The target was the CID domain of human Regulation of nuclear pre-mRNA domain-containing protein 1A.

Target sequence: SAFSEAALEKKLSELSNSQQSVQTLSLWLIHHRKHSRPIVTVWERELRKAKPNRKLTFLYLANDVIQNSKRKGPEFTKDFAPVIVEAFKHVSSETDESCKKHLGRVLSIWEERSVYENDVLEQLKQALYGDK

Starting minibinder sequence: NYLTADEFGEDFDEEEREFYARIFNSLFNRALSQNGLYELGKDYSTEEALSILRKLAKIINKTVKFDDTEEFLDYLFDMPAKEFLSLVFEVIN

Modelled complex:
Amino acid sequence: SAFSEAALEKKLSELSNSQQSVQTLSLWLIHHRKHSRPIVTVWERELRKAKPNRKLTFLYLANDVIQNSKRKGPEFTKDFAPVIVEAFKHVSSETDESCKKHLGRVLSIWEERSVYENDVLEQLKQALYGDK
Amino acid sequence: NYLTADEFGEDFDEEEREFYARIFNSLFNRALSQNGLYELGKDYSTEEALSILRKLAKIINKTVKFDDTEEFLDYLFDMPAKEFLSLVFEVIN
């Protein structure tokens, strides 16, 4: 089907933590990258609604999209930037130390690959480690 | 006008070829995982994946018409896993 916010909401509700599930939805999102702003908006809204045990998977999806879309254009890197720090903070506050370890690994990869500039990376580290 | 199987892939550059091949491999391996068949999982080469996609378009076009490649891929993204696997295994030697 064509892209719609409703289609994305349904696909997010079906998203599982498997590599295959995350990768397939990521490719569908990159396929529809001209809609990156509404995609990020729906993603953030559905992240906040998701049960705590699913929130890490939403961040894995964002990570996959951000990293794998770079060859196709800057749309997702740009559109995730204003929401990603607060999203990390939200997920970190809602989850346990095992989840924070996984998010730390994502940040290490982003730093190594220069996914975001240092000011964003420092805010992400503060969101994950700084206050709790 | 409608996308035909003969037109599928006709004007893809190498980046498009690789991207669409990645989509096929992802759909295939997700469908296998959903059915407990991940031991059959593999990544087909770009050339093989595109050949399979063209054959899928040929079969599906008998009953469904698509405006373009985007619509065809969306159809595949939404196909139930068992149906997708059935078609893929039919076209693989």

All structures and binding effects described here were predicted by a model, and none was measured in an experiment.

The first design changed binder leucine 27 to tyrosine and was predicted to bind far worse than the start. The leucine, in helix 1, had only grazed target Thr24, and with tyrosine the model could not place the binder reliably. The larger ring may have been hard to accommodate, though no dependable structure showed this. The starting sequence remained the incumbent, the design on which the next was built.

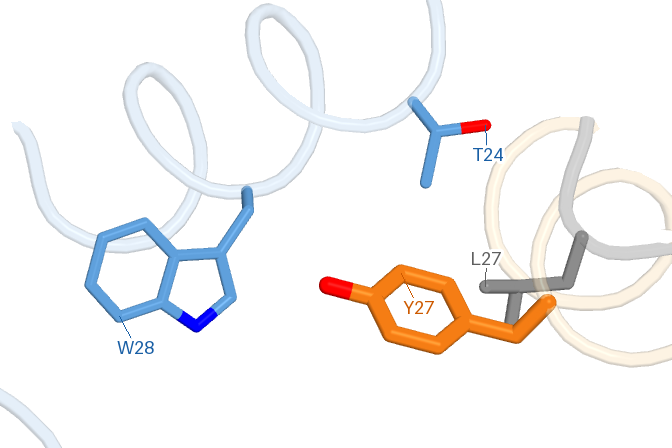
Binder leucine 27 to tyrosine near target Thr24 and Trp28, with the old side chain gray, the new one orange and target residues blue. Here and below, any dashes link polar atoms that lie close in one sampled model; the text goes by what most predictions agree on, which may be fewer bonds.

Changing asparagine 29 to glutamine in binder helix 1 left the prediction about level. Both amides merely brushed target Gln20, so the extra methylene found no new partner. Contacts elsewhere were both gained and lost, and the asparagine stayed.

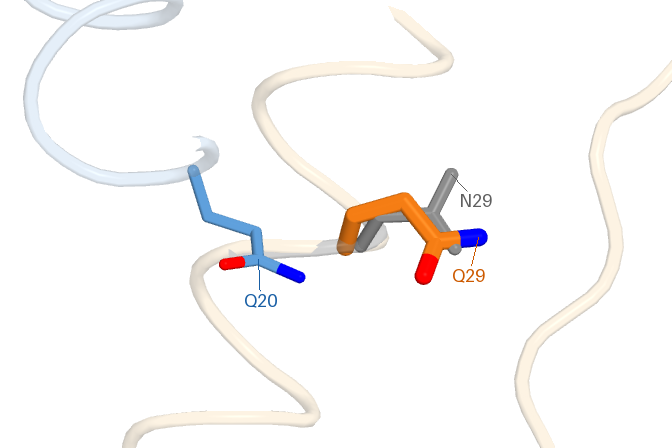
Binder asparagine 29 to glutamine, beside target Gln20.

With phenylalanine 19 changed to histidine, the binder was far less likely to bind, by the model. From helix 1, the phenyl ring had rested against target Leu27, Ile30, His31 and Lys72, whereas the histidine design had no trustworthy docked position. A smaller, more polar ring was probably a poor match for this largely nonpolar patch. Phenylalanine was retained.

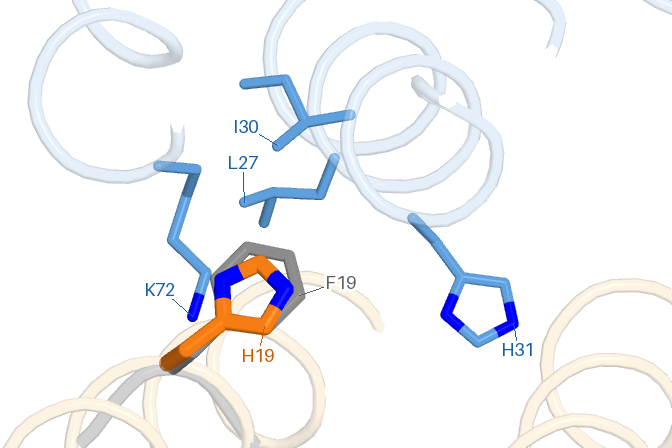
Binder phenylalanine 19 to histidine, among target Leu27, Ile30, His31 and Lys72.

The substitution of tyrosine 75 to histidine, in binder helix 3, came out neither ahead nor behind in the prediction. Either ring made only glancing contact with target Ser1, which suggested that the position contributed little to the interface. The incumbent stood.

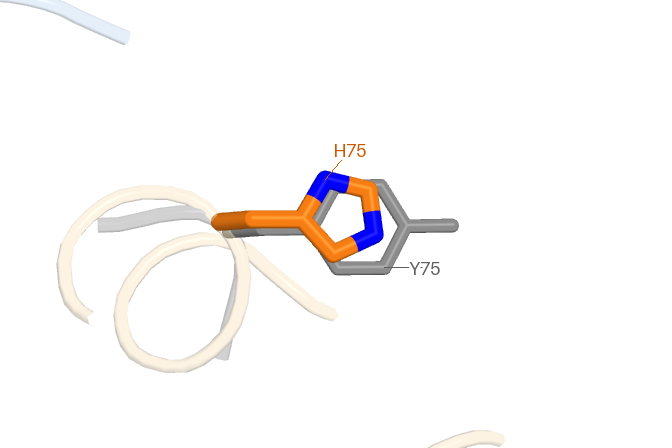
Binder tyrosine 75 to histidine, with no target residue near enough to draw.

Serine 26 to lysine, in binder helix 1, gave a design far inferior by the score. The serine had hydrogen bonded to target Thr24, using backbone as well as side-chain groups. Lysine instead bonded to target Gln23 and lay against Gln23, Thr24 and Leu27, while binder Phe19 and Leu73 both lost contact with target His31. The long side chain probably disturbed a close approach that suited a small hydroxyl group, and it was not kept.

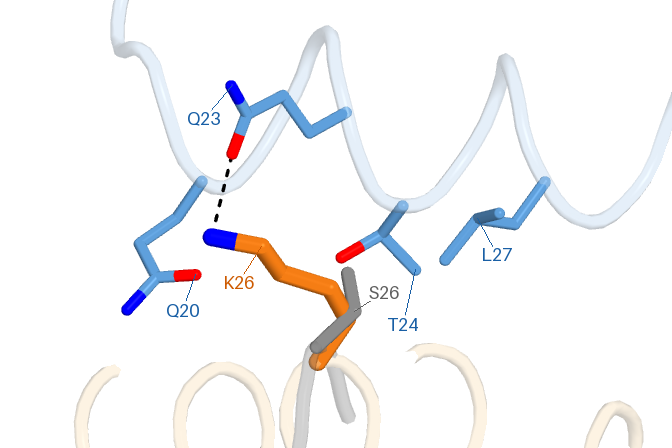
Binder serine 26 to lysine, with target Gln20, Gln23, Thr24 and Leu27.

The next design combined glutamate 15 to aspartate with arginine 30 to leucine, both in binder helix 1, and was predicted to bind better. Glu15 had scarcely reached target Arg71 and Lys72, but Asp15 formed a salt bridge with Arg71. Leu30 preserved the arginine's packing against target Gln20 and Thr24 and added Ser21, plausibly because a compact hydrophobic group fitted against the carbon atoms of these polar residues. Either substitution could have supplied the gain, and both entered the new incumbent.

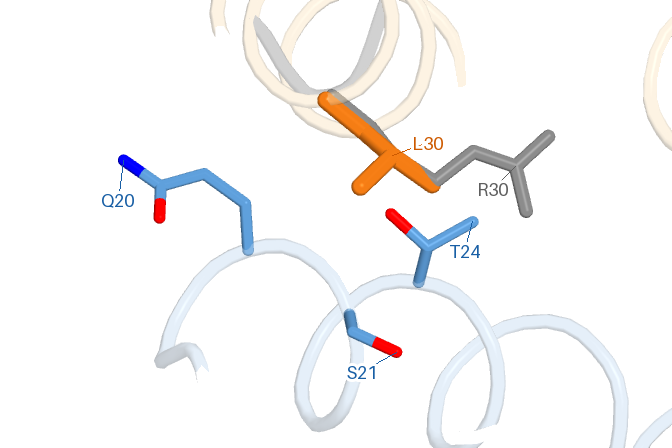
Binder arginine 30 to leucine, with target Gln20, Ser21 and Thr24.

A charge reversal in binder helix 1, glutamate 18 to arginine, made no appreciable difference to predicted binding. A salt bridge with target Arg71 gave way to two neighboring positive charges, normally an unfavorable exchange. That bridge may have been worth little, perhaps because binder Asp15 also paired with Arg71. The incumbent kept its glutamate.

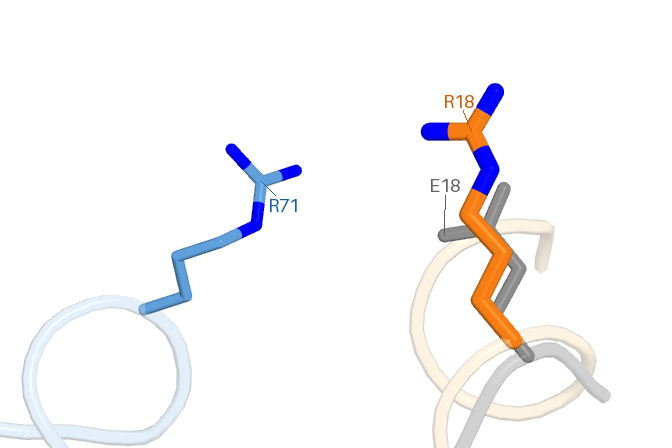
Binder glutamate 18 to arginine, beside target Arg71.

When binder isoleucine 23 was changed to valine, the design was about as likely to bind as the incumbent, by the model. Although one carbon smaller, valine still reached from helix 1 to target Leu27, and binder Phe19 lost its contact with target Lys72 at no evident cost. Either branched side chain seemed adequate, and isoleucine remained.

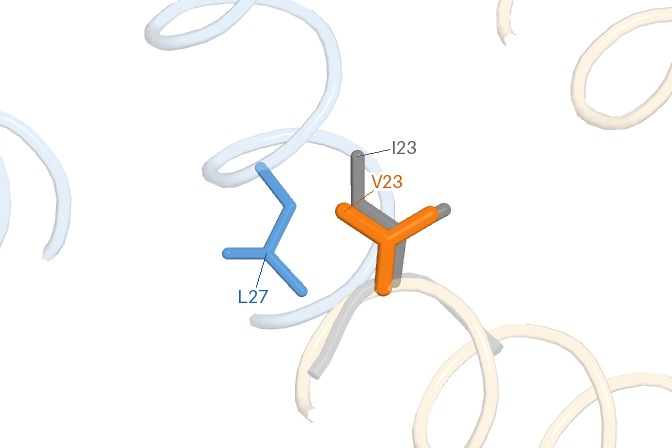
Binder isoleucine 23 to valine, next to target Leu27.

Tyrosine 2 to glutamate and leucine 30 to arginine, made together in the binder, came out behind in the prediction. Position 2, in a loop, had no lasting target contact with either residue. Restoring arginine gave up the contact with target Ser21, and binder Arg22 and Ile23 no longer lay against target Leu27, although helix 3 gained polar contacts. This was consistent with a preference for leucine at position 30, but an effect of the loop substitution could not be excluded. Neither was adopted.

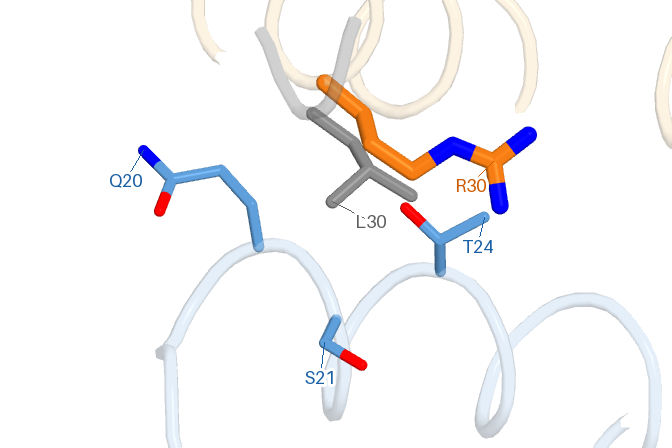
Binder leucine 30 to arginine, with target Gln20, Ser21 and Thr24.

In binder helix 3, glutamate 70 to serine proved superior by the score. The glutamate had leaned on target His31 and hydrogen bonded to His32, whereas serine hydrogen bonded directly to His31. A short, neutral side chain may have suited these histidines because it had less flexibility to lose and no charge to draw out of water. Ser70 joined the incumbent.

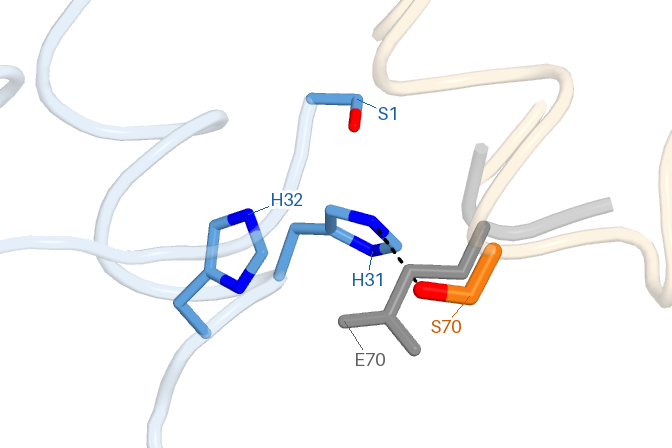
Binder glutamate 70 to serine, with target Ser1, His31 and His32.

Pairing glutamate 18 to isoleucine with arginine 22 to valine, in binder helix 1, produced a design predicted to bind about equally well. Isoleucine lost the salt bridge to target Arg71 and found no stable replacement, again suggesting that this bridge was dispensable. Valine touched target Leu27 as the arginine had, so that contact apparently needed only some hydrocarbon surface. The pair was not carried forward.

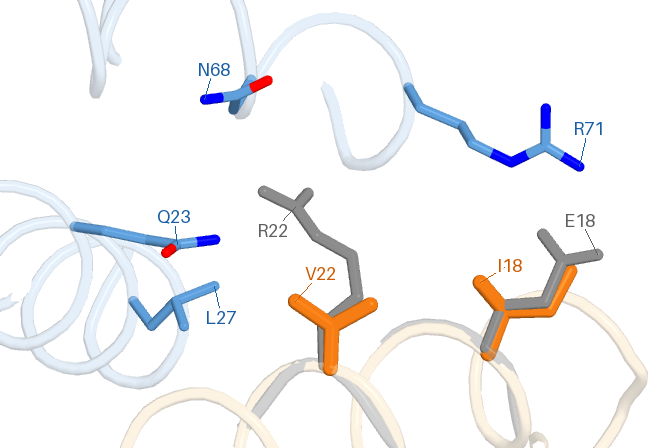
Binder arginine 22 to valine and glutamate 18 to isoleucine, with target Gln23, Leu27, Asn68 and Arg71.

Another helix 1 pair, binder phenylalanine 19 to serine and leucine 27 to tyrosine, fell far behind the incumbent in the prediction. Of the four target residues that phenylalanine had covered, serine kept only a faint contact with Lys72. Binder Tyr27 settled against target Thr24, the binder shifted on the target, and its Ser70 lost the hydrogen bond to target His31. Removing the phenyl ring was a plausible cause, but Tyr27 had also fared badly alone, so the loss could not be assigned to either. Both were discarded.

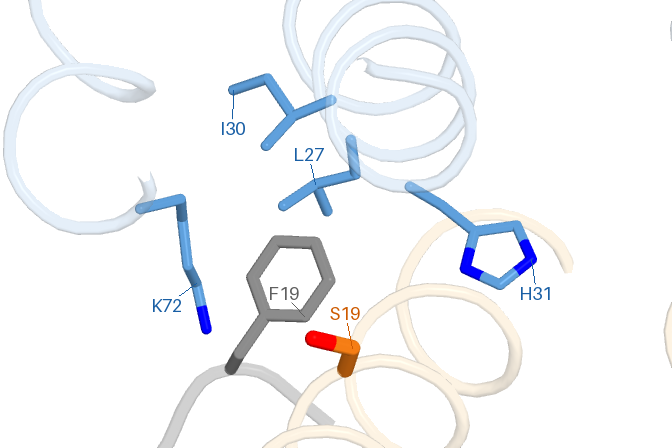
Binder phenylalanine 19 to serine, among target Leu27, Ile30, His31 and Lys72.

By the model, serine 33 to glutamate made the binder slightly more likely to bind. In the incumbent this helix 1 serine had no persistent partner, while the longer glutamate hydrogen bonded to Ser18 in a target loop. Binder Ser26 also gained packing against target Thr24, as did binder Asn29 against target Gln20. The added reach probably accounted for the small advantage, and Glu33 was carried forward.

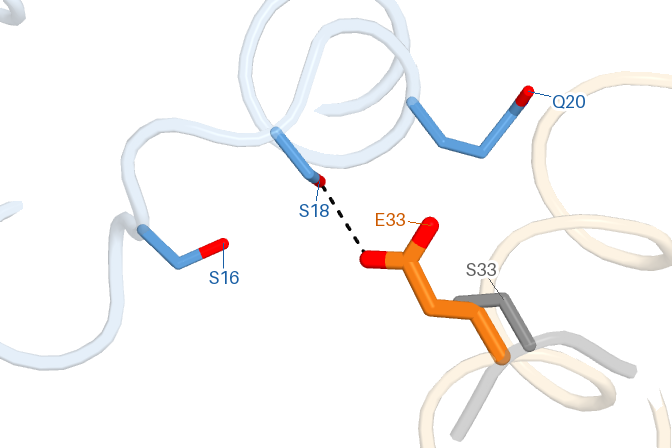
Binder serine 33 to glutamate, with target Ser16, Ser18 and Gln20.

Isoleucine 59 to glutamate, in binder helix 2, was roughly equivalent to the incumbent by the score. Neither side chain engaged the target consistently, and the rearranged contacts of binder Ser26, Glu33 and Ser70 brought no net benefit. Isoleucine stayed.

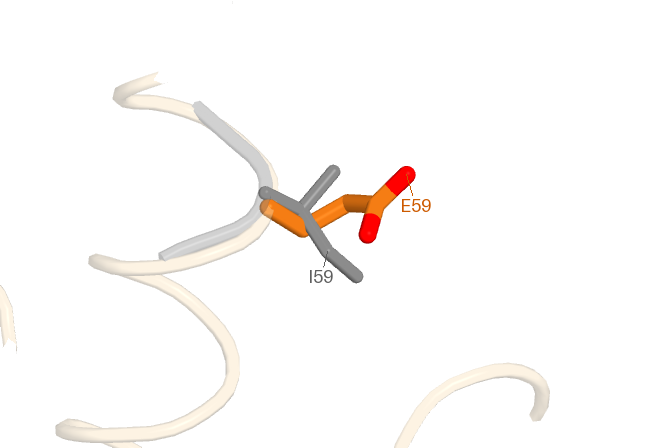
Binder isoleucine 59 to glutamate, with no target residue close enough to show.

Changing binder leucine 3 to aspartate left predicted binding essentially unchanged. This loop position held no regular contact with the target in either form. Elsewhere, binder Glu16 gained a salt bridge to target Lys72 as binder Glu18 lost its bridge to target Arg71. The substitution was not retained.

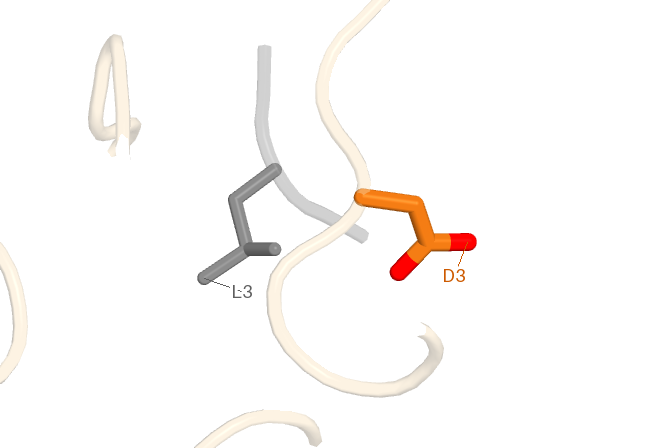
Binder leucine 3 to aspartate, with no target residue within drawing range.

The best design overall therefore carried glutamate 15 to aspartate, arginine 30 to leucine, serine 33 to glutamate and glutamate 70 to serine. It was predicted to bind far better than the start, and its interface was modelled with confidence.

Final sequence: NYLTADEFGEDFDEDEREFYARIFNSLFNLALEQNGLYELGKDYSTEEALSILRKLAKIINKTVKFDDTSEFLDYLFDMPAKEFLSLVFEVIN

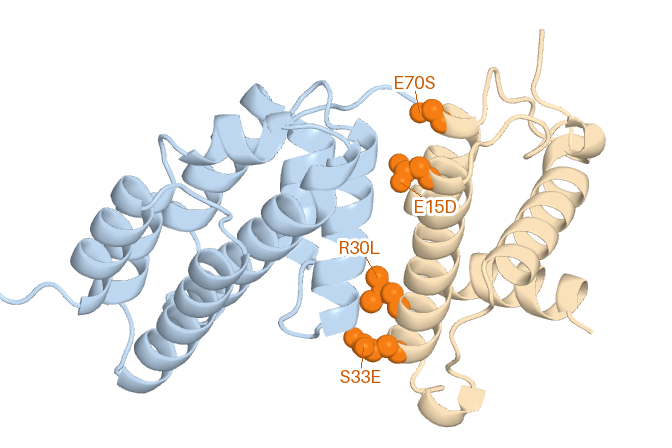
The whole final complex, with the target pale blue, the binder pale orange and side chains that differ from the start as orange spheres.

The predictions favored a binder that met this target with helices 1 and 3. In helix 1, they preferred a large nonpolar ring at position 19, against target Leu27, Ile30, His31 and Lys72, and a small hydrogen-bonding serine at position 26, against target Thr24. A hydrophobic leucine at binder position 30 and an aspartate at 15, facing target Arg71, were favored as a pair, and a glutamate at 33 reaching target Ser18 added a little. In helix 3, serine was preferred to glutamate at position 70, beside target His31. Binder Leu73 and Phe77 supplied further packing, while Asp74 and Asp78 paired with target His32 and Lys11 respectively, although these four binder positions were never varied.

The model tolerated the substitutions tried at binder positions 3, 18, 22, 23, 29, 59 and 75, with valine sufficient at 22 or 23 to meet target Leu27. The choices to avoid in the binder, according to the predictions, were a smaller polar residue at 19, a long charged one at 26 and a bulky tyrosine at 27.